# Substitutions in a minibinder against a bacterial anti-sigma factor antagonist

The target is a bacterial anti-sigma factor antagonist.

Target sequence: MIRIEHRTLGDVHILDIEGRITIGEGTLHFREAVHRVIQQGGRNVLLNLAGVTHMDSSGIGELVSAYTAVGNRGGRLKLLHVPPRVREVLTITKLATVFEAFDDEAAAVESFR

Starting binder sequence: SDKPLDILFQIFLDALDEDDKEAKEILREVFEEYEESESKEEFIEYVEDKLDKLKKEEKDDKTEFVIGLLQFILVILKSQ

Predicted complex (target, then binder):
């Protein structure tokens, strides 16, 4: 089960994600939310992961796909409030070497300037 | 697994449904080349050539997904 809310602060599109980014409903809704931001012309994407309880291999794959999809449009995708379990996965998979992560929303939003 | 991206490739293969046989085979083929490669630069060229060919084909959602994964692999390799 996943819930995603979309809000904006200036030019930054923030996705507040709660629940599981896992194969099926989880990854489908996540992909759709990111594509909607891209379709609206959004270039600065911030994923708030504070409420994410689990990511499986499909979730990791979709996170990577979102990064490249935004990048292909000249944008940037960054992470906010990465939970310890998700951070561990990002480290072991080498994603932490590419994804920029923040623990403060204001700092994250400022980083896009 | 002796190479630094082995875990990521395994996760990418697991990310694809068993019903996505063509997409899995593409990724499996790239992974085999990664395992056999002794030159990062030659592997980068291999992946770039593979991406060029994939982008010229008529694509479904799963091929687009694999293209995105391979693009990310290049980001990692070029940042080293």
């Amino acid at each position: 089960m996943i819930r995603i809310e979309h809000r904006t602060l200036g030019d930054v599109h923030i996705l507040d994600i709660e629940g599981r980014i896992t194969i099926g409903e989880g990854t489908l809704h996540f992909r759709e939310a990111v594509h909607r931001v891209i379709q609206q012309g959004g270039r600065n994407v911030l994923l708030n992961l504070a409420g994410v309880t689990h990511m499986d291999s499909s979730g990791i794959g979709e996170l990577v796909s979102a990064y490249t999809a935004v990048g292909n449009r000249g944008g940037r995708l960054k992470l906010l409030h990465v939970p310890p379990r998700v951070r561990e996965v990002l480290t072991i998979t080498k994603l932490a070497t590419v994804f920029e992560a923040f623990d403060d929303e204001a700092a994250a939003v400022e980083s896009f300037r | 697994s002796d190479k630094p991206l082995d875990i990521l490739f395994q996760i990418f293969l697991d990310a694809l449904d068993e019903d996505d046989k063509e997409a899995k085979e593409i990724l499996r083929e790239v992974f085999e080349e990664y395992e056999e490669s002794e030159s990062k630069e030659e592997f980068i060229e291999y992946v770039e050539d593979k991406l060029d060919k994939l982008k010229k084909e008529e694509k479904d959602d799963k091929t687009e997904f694999v293209i995105g994964l391979l693009q990310f692999i290049l980001v990692i390799l070029k940042s080293q």

All structures and outcomes here come from computed predictions, not from measurements of binding.

## Mutant 1

Q: What do D61→E and V75→M do in the binder's fourth helix?

A: Predicted binding is much weaker than for the starting design, which remains the baseline. The longer E61 turns a marginal contact with target R31 into a salt bridge, while M75 trades valine's contact with target V98 for Y67. The new charge pair does not ensure a better interface, though neither substitution is isolated.

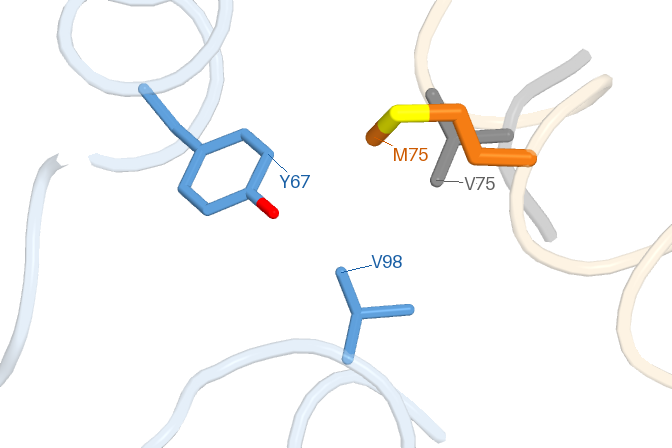
V75→M beside target Y67 and V98, with the old side chain gray, the new one orange and target residues blue. Only one of the repeated predictions is pictured each time, with dashes for its possible hydrogen bonds; the discussion ignores those that don't recur across predictions.

## Mutant 2

Q: How does the binder fare with L5→M and F72→W?

A: It is far inferior by the score and cannot be placed reliably. Loop residue L5 rested against target K94, and F72, in helix 4, against target V64, Y67, T68, L95, V98 and F99. Tryptophan may crowd this largely hydrophobic patch, but M5 could also contribute.

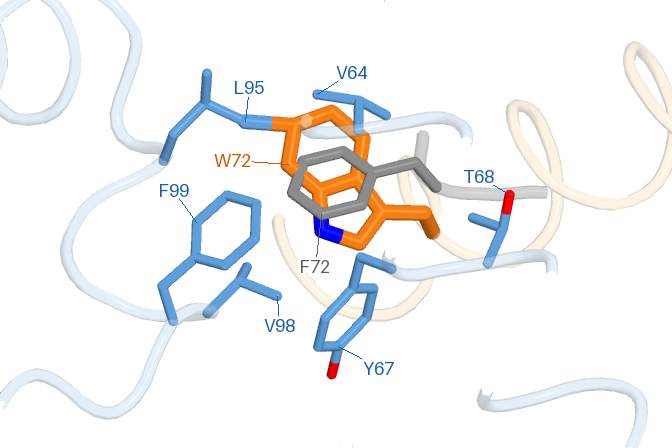
F72→W among target V64, Y67, T68, L95, V98 and F99.

## Mutant 3

Q: What follows from P4→Q in the binder's opening loop and D14→L in helix 1?

A: The pair is predicted to diminish binding sharply, leaving the binder's position uncertain. P4 only grazed target K94, and D14 target S57, so the contacts do not explain the drop.

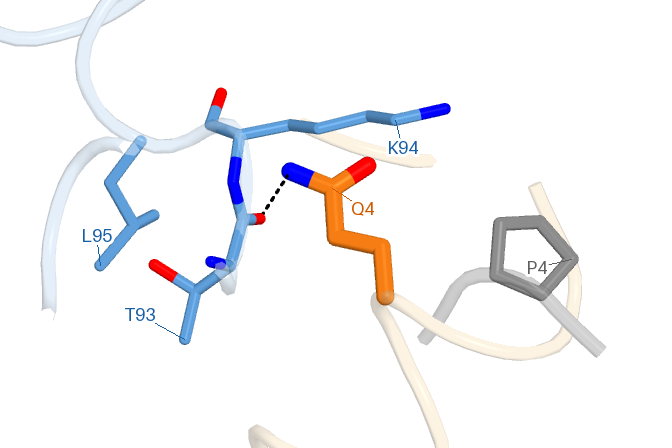
P4→Q near target T93, K94 and L95.

## Mutant 4

Q: What happens when the binder takes I11→L and Q71→I?

A: Predicted binding is far weaker, with no dependable docking. I11, in helix 1, nestled against target S57, I60 and T93, and leucine branches differently. Isoleucine at 71, in helix 4, cannot reproduce glutamine's hydrogen bond to target N72. Either change could matter.

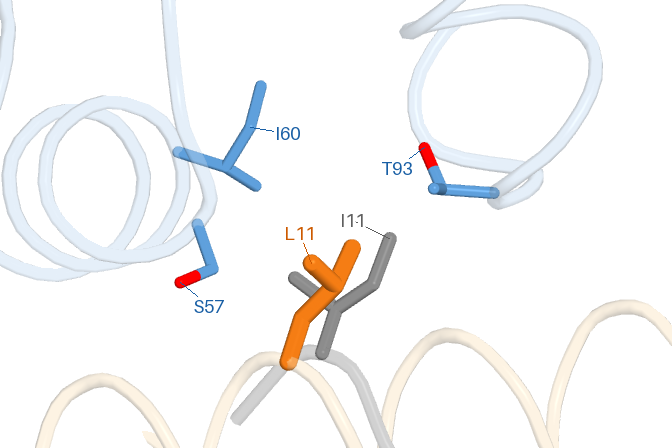
I11→L beside target S57, I60 and T93.

## Mutant 5

Q: And if the binder carries L5→I with I11→E?

A: This mutant is greatly inferior by the score, and its placement is unresolved. L5→I reshapes the side chain that met target K94. I11→E brings a charge toward hydrophobic target I60, a plausible but unproven cause.

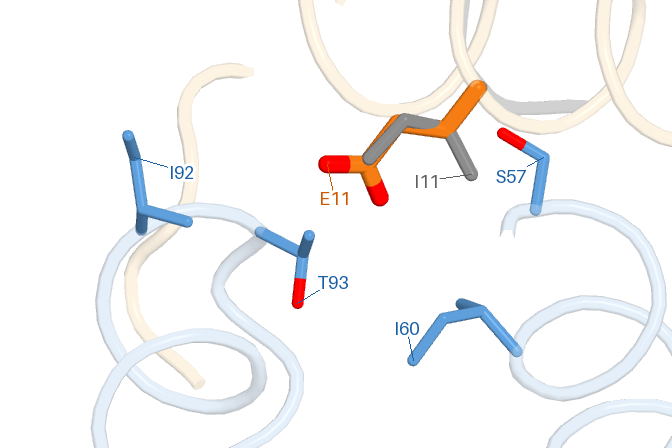
I11→E, laid onto the earlier design's pose, near target S57, I60, I92 and T93.

## Mutant 6

Q: What does L69→F do alone in the binder's helix 4?

A: Predicted binding becomes much weaker, and no trustworthy complex emerges. Leucine lay against target G61 and V64. Phenylalanine is hydrophobic too, so the trouble may be how its rigid ring fits in this particular design.

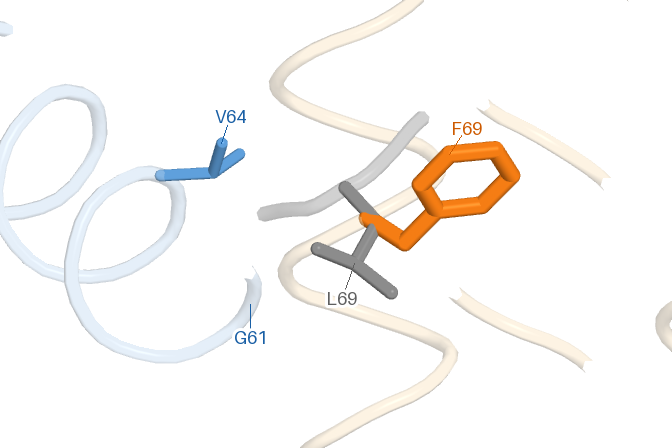
L69→F facing target G61 and V64.

## Mutant 7

Q: How do L8→R and F72→W affect the binder together?

A: They are predicted to diminish binding severely, with no settled arrangement. L8, in helix 1, made a hydrophobic contact with target L95, a poor partner for charged arginine. W72 may again crowd the patch around target V64 and V98, though it is never tested alone.

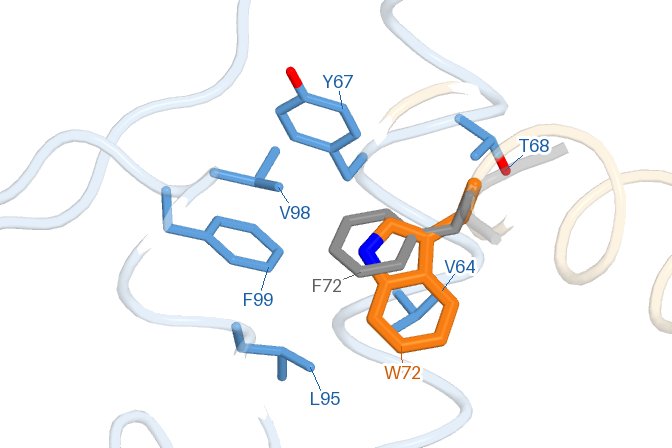
F72→W, laid onto the earlier design's pose, among target V64, Y67, T68, L95, V98 and F99.

## Mutant 8

Q: What comes of G68→N in the binder's helix 4?

A: Predicted binding is stronger, and this mutant becomes the baseline. Glycine only brushed target V64 and T68. Asparagine lies against target S65 and T68, with a hydrogen bond to S65 and a backbone-mediated one to T68. These polar partners appear to suit it here, even though binder I11 loses target T93 and binder F72 loses target T68.

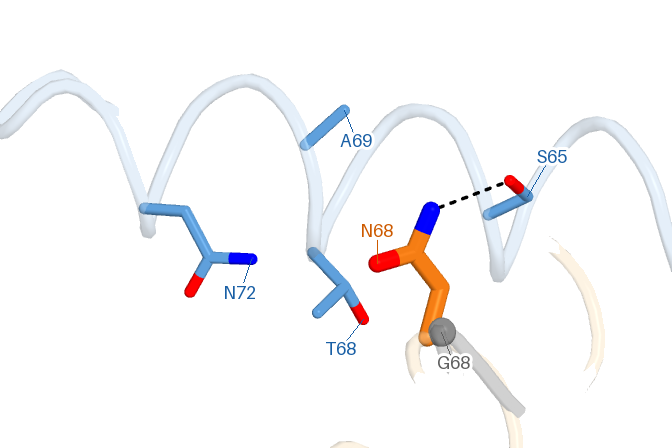
G68→N near target S65, T68, A69 and N72.

## Mutant 9

Q: How does binder L69→I compare with the baseline?

A: It is inferior by the score and is not kept. Isoleucine still meets target V64 but loses G61. Branching closer to the backbone probably limits its reach toward the flat spot that glycine leaves on the target helix.

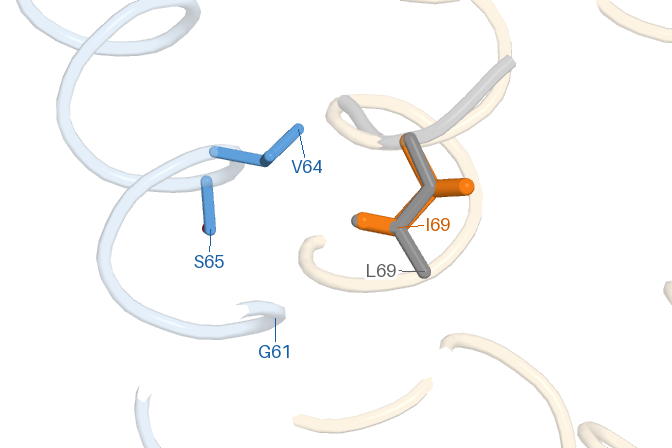
L69→I beside target G61, V64 and S65.

## Mutant 10

Q: What is the effect of I11→Y and F65→S on the binder?

A: Predicted binding is much weaker, and the docking is unreliable. Tyrosine adds bulk where I11 met target S57 and I60. Serine removes the helix 4 ring that covered target G61, E62 and S65. Crowding, lost coverage or both could be responsible.

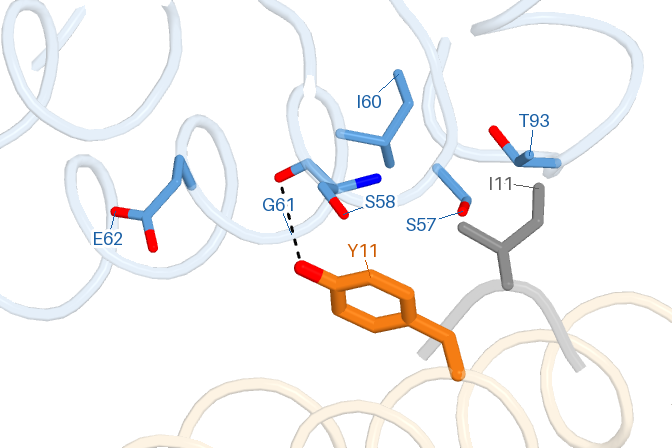
I11→Y near target S57, S58, I60, G61, E62 and T93.

## Mutant 11

Q: Where do F72→V and S79→K, both in helix 4, take the binder?

A: Together they are predicted to boost binding, and both enter the baseline. V72 keeps target V64, Y67 and V98 but gives up L95 and F99. Whereas S79 had no lasting contact, the long K79 lies along target T97 and hydrogen-bonds to its backbone.

Elsewhere, binder I7, L8 and I76 gain target I92, T93 and K94 respectively, while binder V75 loses target V98. The smaller valine may let the helices settle differently, but the credit cannot be divided between the substitutions.

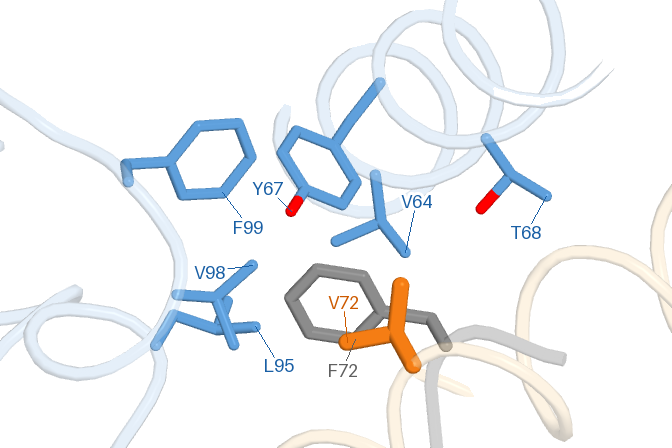
F72→V among target V64, Y67, T68, L95, V98 and F99.

## Mutant 12

Q: What if N68→G restores the binder's original glycine?

A: Predicted binding is essentially unchanged, and the baseline keeps N68. The hydrogen bonds to target S65 and T68 disappear, as does binder Q71's contact with target T68. With V72 and K79 present, these interactions seem dispensable.

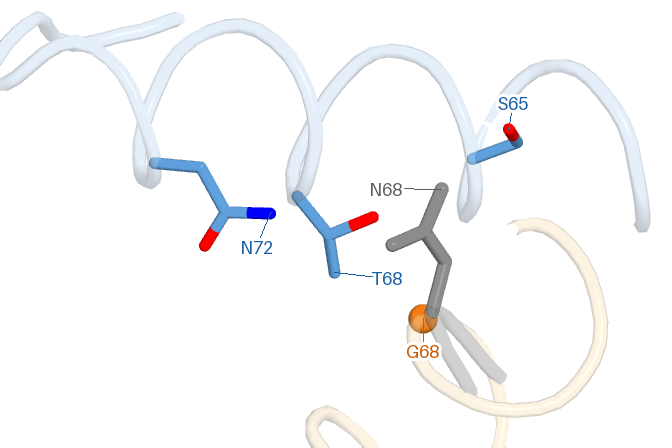
N68→G beside target S65, T68 and N72.

## Mutant 13

Q: How does N68→L fare at the same binder position?

A: It is far inferior by the score, with no credible placement. Lost hydrogen bonds are an insufficient explanation, since glycine is tolerated. More likely, a bulky nonpolar side chain fits poorly against target S65 and T68.

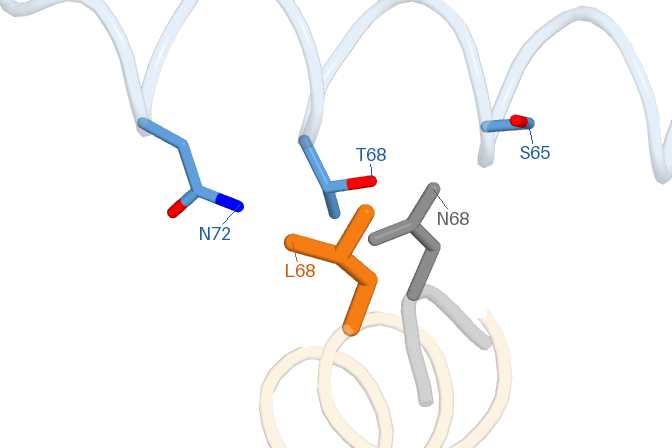
N68→L beside target S65, T68 and N72.

## Mutant 14

Q: What does the binder do with N68→F and I76→T?

A: Its predicted binding is drastically weaker, and its position is uncertain. F68 brings more nonpolar bulk toward target S65 and T68. Smaller, polar T76 replaces a helix 4 isoleucine that rested on target K94 and V98. Both are plausible liabilities.

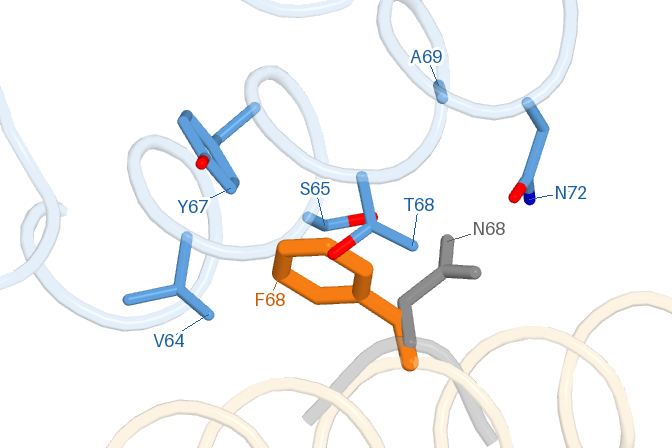
N68→F, laid onto the earlier design's pose, near target V64, S65, Y67, T68, A69 and N72.

## Mutant 15

Q: What results from P4→T and L8→N near the binder's N-terminus?

A: These substitutions are predicted to diminish binding greatly, and no reliable complex forms. P4 only skimmed target I92 and K94, whereas L8 sat against target T93 and L95. Making position 8 polar is the likelier cause, although losing proline could also alter the loop.

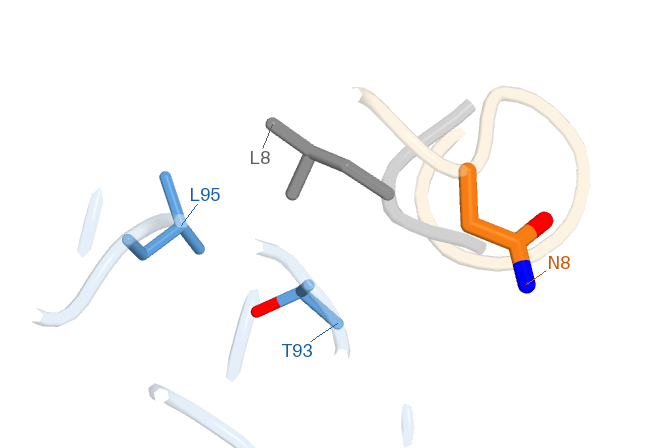
L8→N beside target T93 and L95.

## Mutant 16

Q: How do binder substitutions L5→Q and F65→Y play out?

A: The mutant is much inferior by the score. Y65 preserves phenylalanine's contacts with target G61, E62 and S65, but Q5 lets go of target K94. Binder P4, A15 and V75 gain target K94, S57 and V98 respectively. Losing leucine or adding the hydroxyl may hurt, but the contacts do not explain so large a fall.

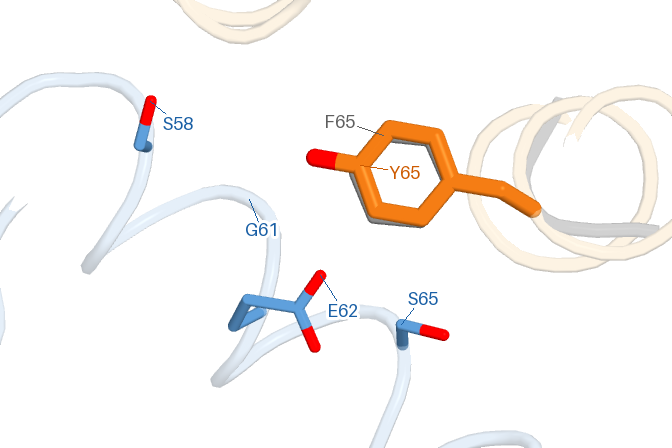
F65→Y near target S58, G61, E62 and S65.

## Mutant 17

Q: What happens when the binder combines N68→G with L69→Y?

A: Predicted binding is stronger, and both substitutions are kept. G68 surrenders the hydrogen bonds to target S65 and T68, while Y69 meets target G61 and V64 as leucine did. Binder V75 regains target V98, binder F65 loses target G61, and binder Q71 loses target T68.

Since N68→G alone made little difference, tyrosine probably drives the gain, perhaps by lying flat over target G61. Phenylalanine fared badly here, but it lacks the hydroxyl and was tested before V72 and K79 arrived. The contacts do not reveal which difference matters.

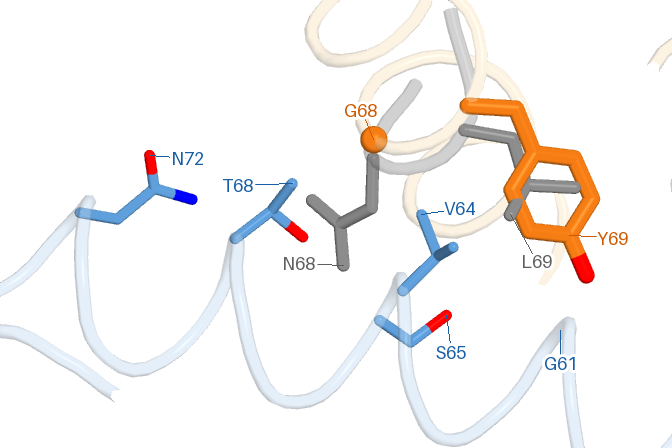
N68→G and L69→Y near target G61, V64, S65, T68 and N72.

## The final design

Mutant 17 is the best overall, with a confidently modelled interface and much stronger predicted binding than the start. Its net substitutions are L69→Y, F72→V and S79→K.

Final binder sequence: SDKPLDILFQIFLDALDEDDKEAKEILREVFEEYEESESKEEFIEYVEDKLDKLKKEEKDDKTEFVIGYLQVILVILKKQ

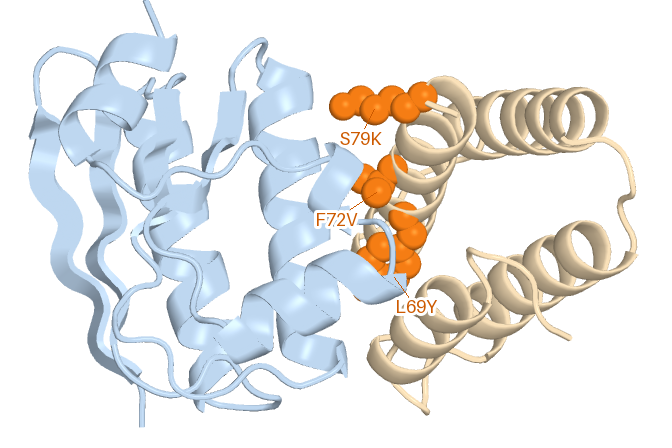
The final complex, with the target pale blue, the binder pale orange and side chains that differ from the start as orange spheres.

## What this target wants

The predictions favor a mostly hydrophobic face built from binder helices 1 and 4. In and just before helix 1, aliphatic L5, I7, L8 and I11 cover target K94, I92, T93/L95 and S57/I60 respectively, while aromatic F12 meets target V64.

In helix 4, they favor aromatic F65 against target S65, tyrosine at 69 over target G61 and V64, and compact V72 against target V64, Y67 and V98. Hydrophobic V75 and I76 also meet target V98, and a long lysine at 79 reaches the backbone of target T97. V72 and K79 are supported only as a pair, and Y69 only alongside them and G68. Position 68 otherwise accepts glycine or asparagine.

The predictions disfavor leucine at binder position 68 and, in the designs tested, isoleucine or phenylalanine at 69. Paired substitutions argue less directly against phenylalanine at 68, tryptophan at 72, and polar or charged replacements at 5, 8, 11, 65 and 76.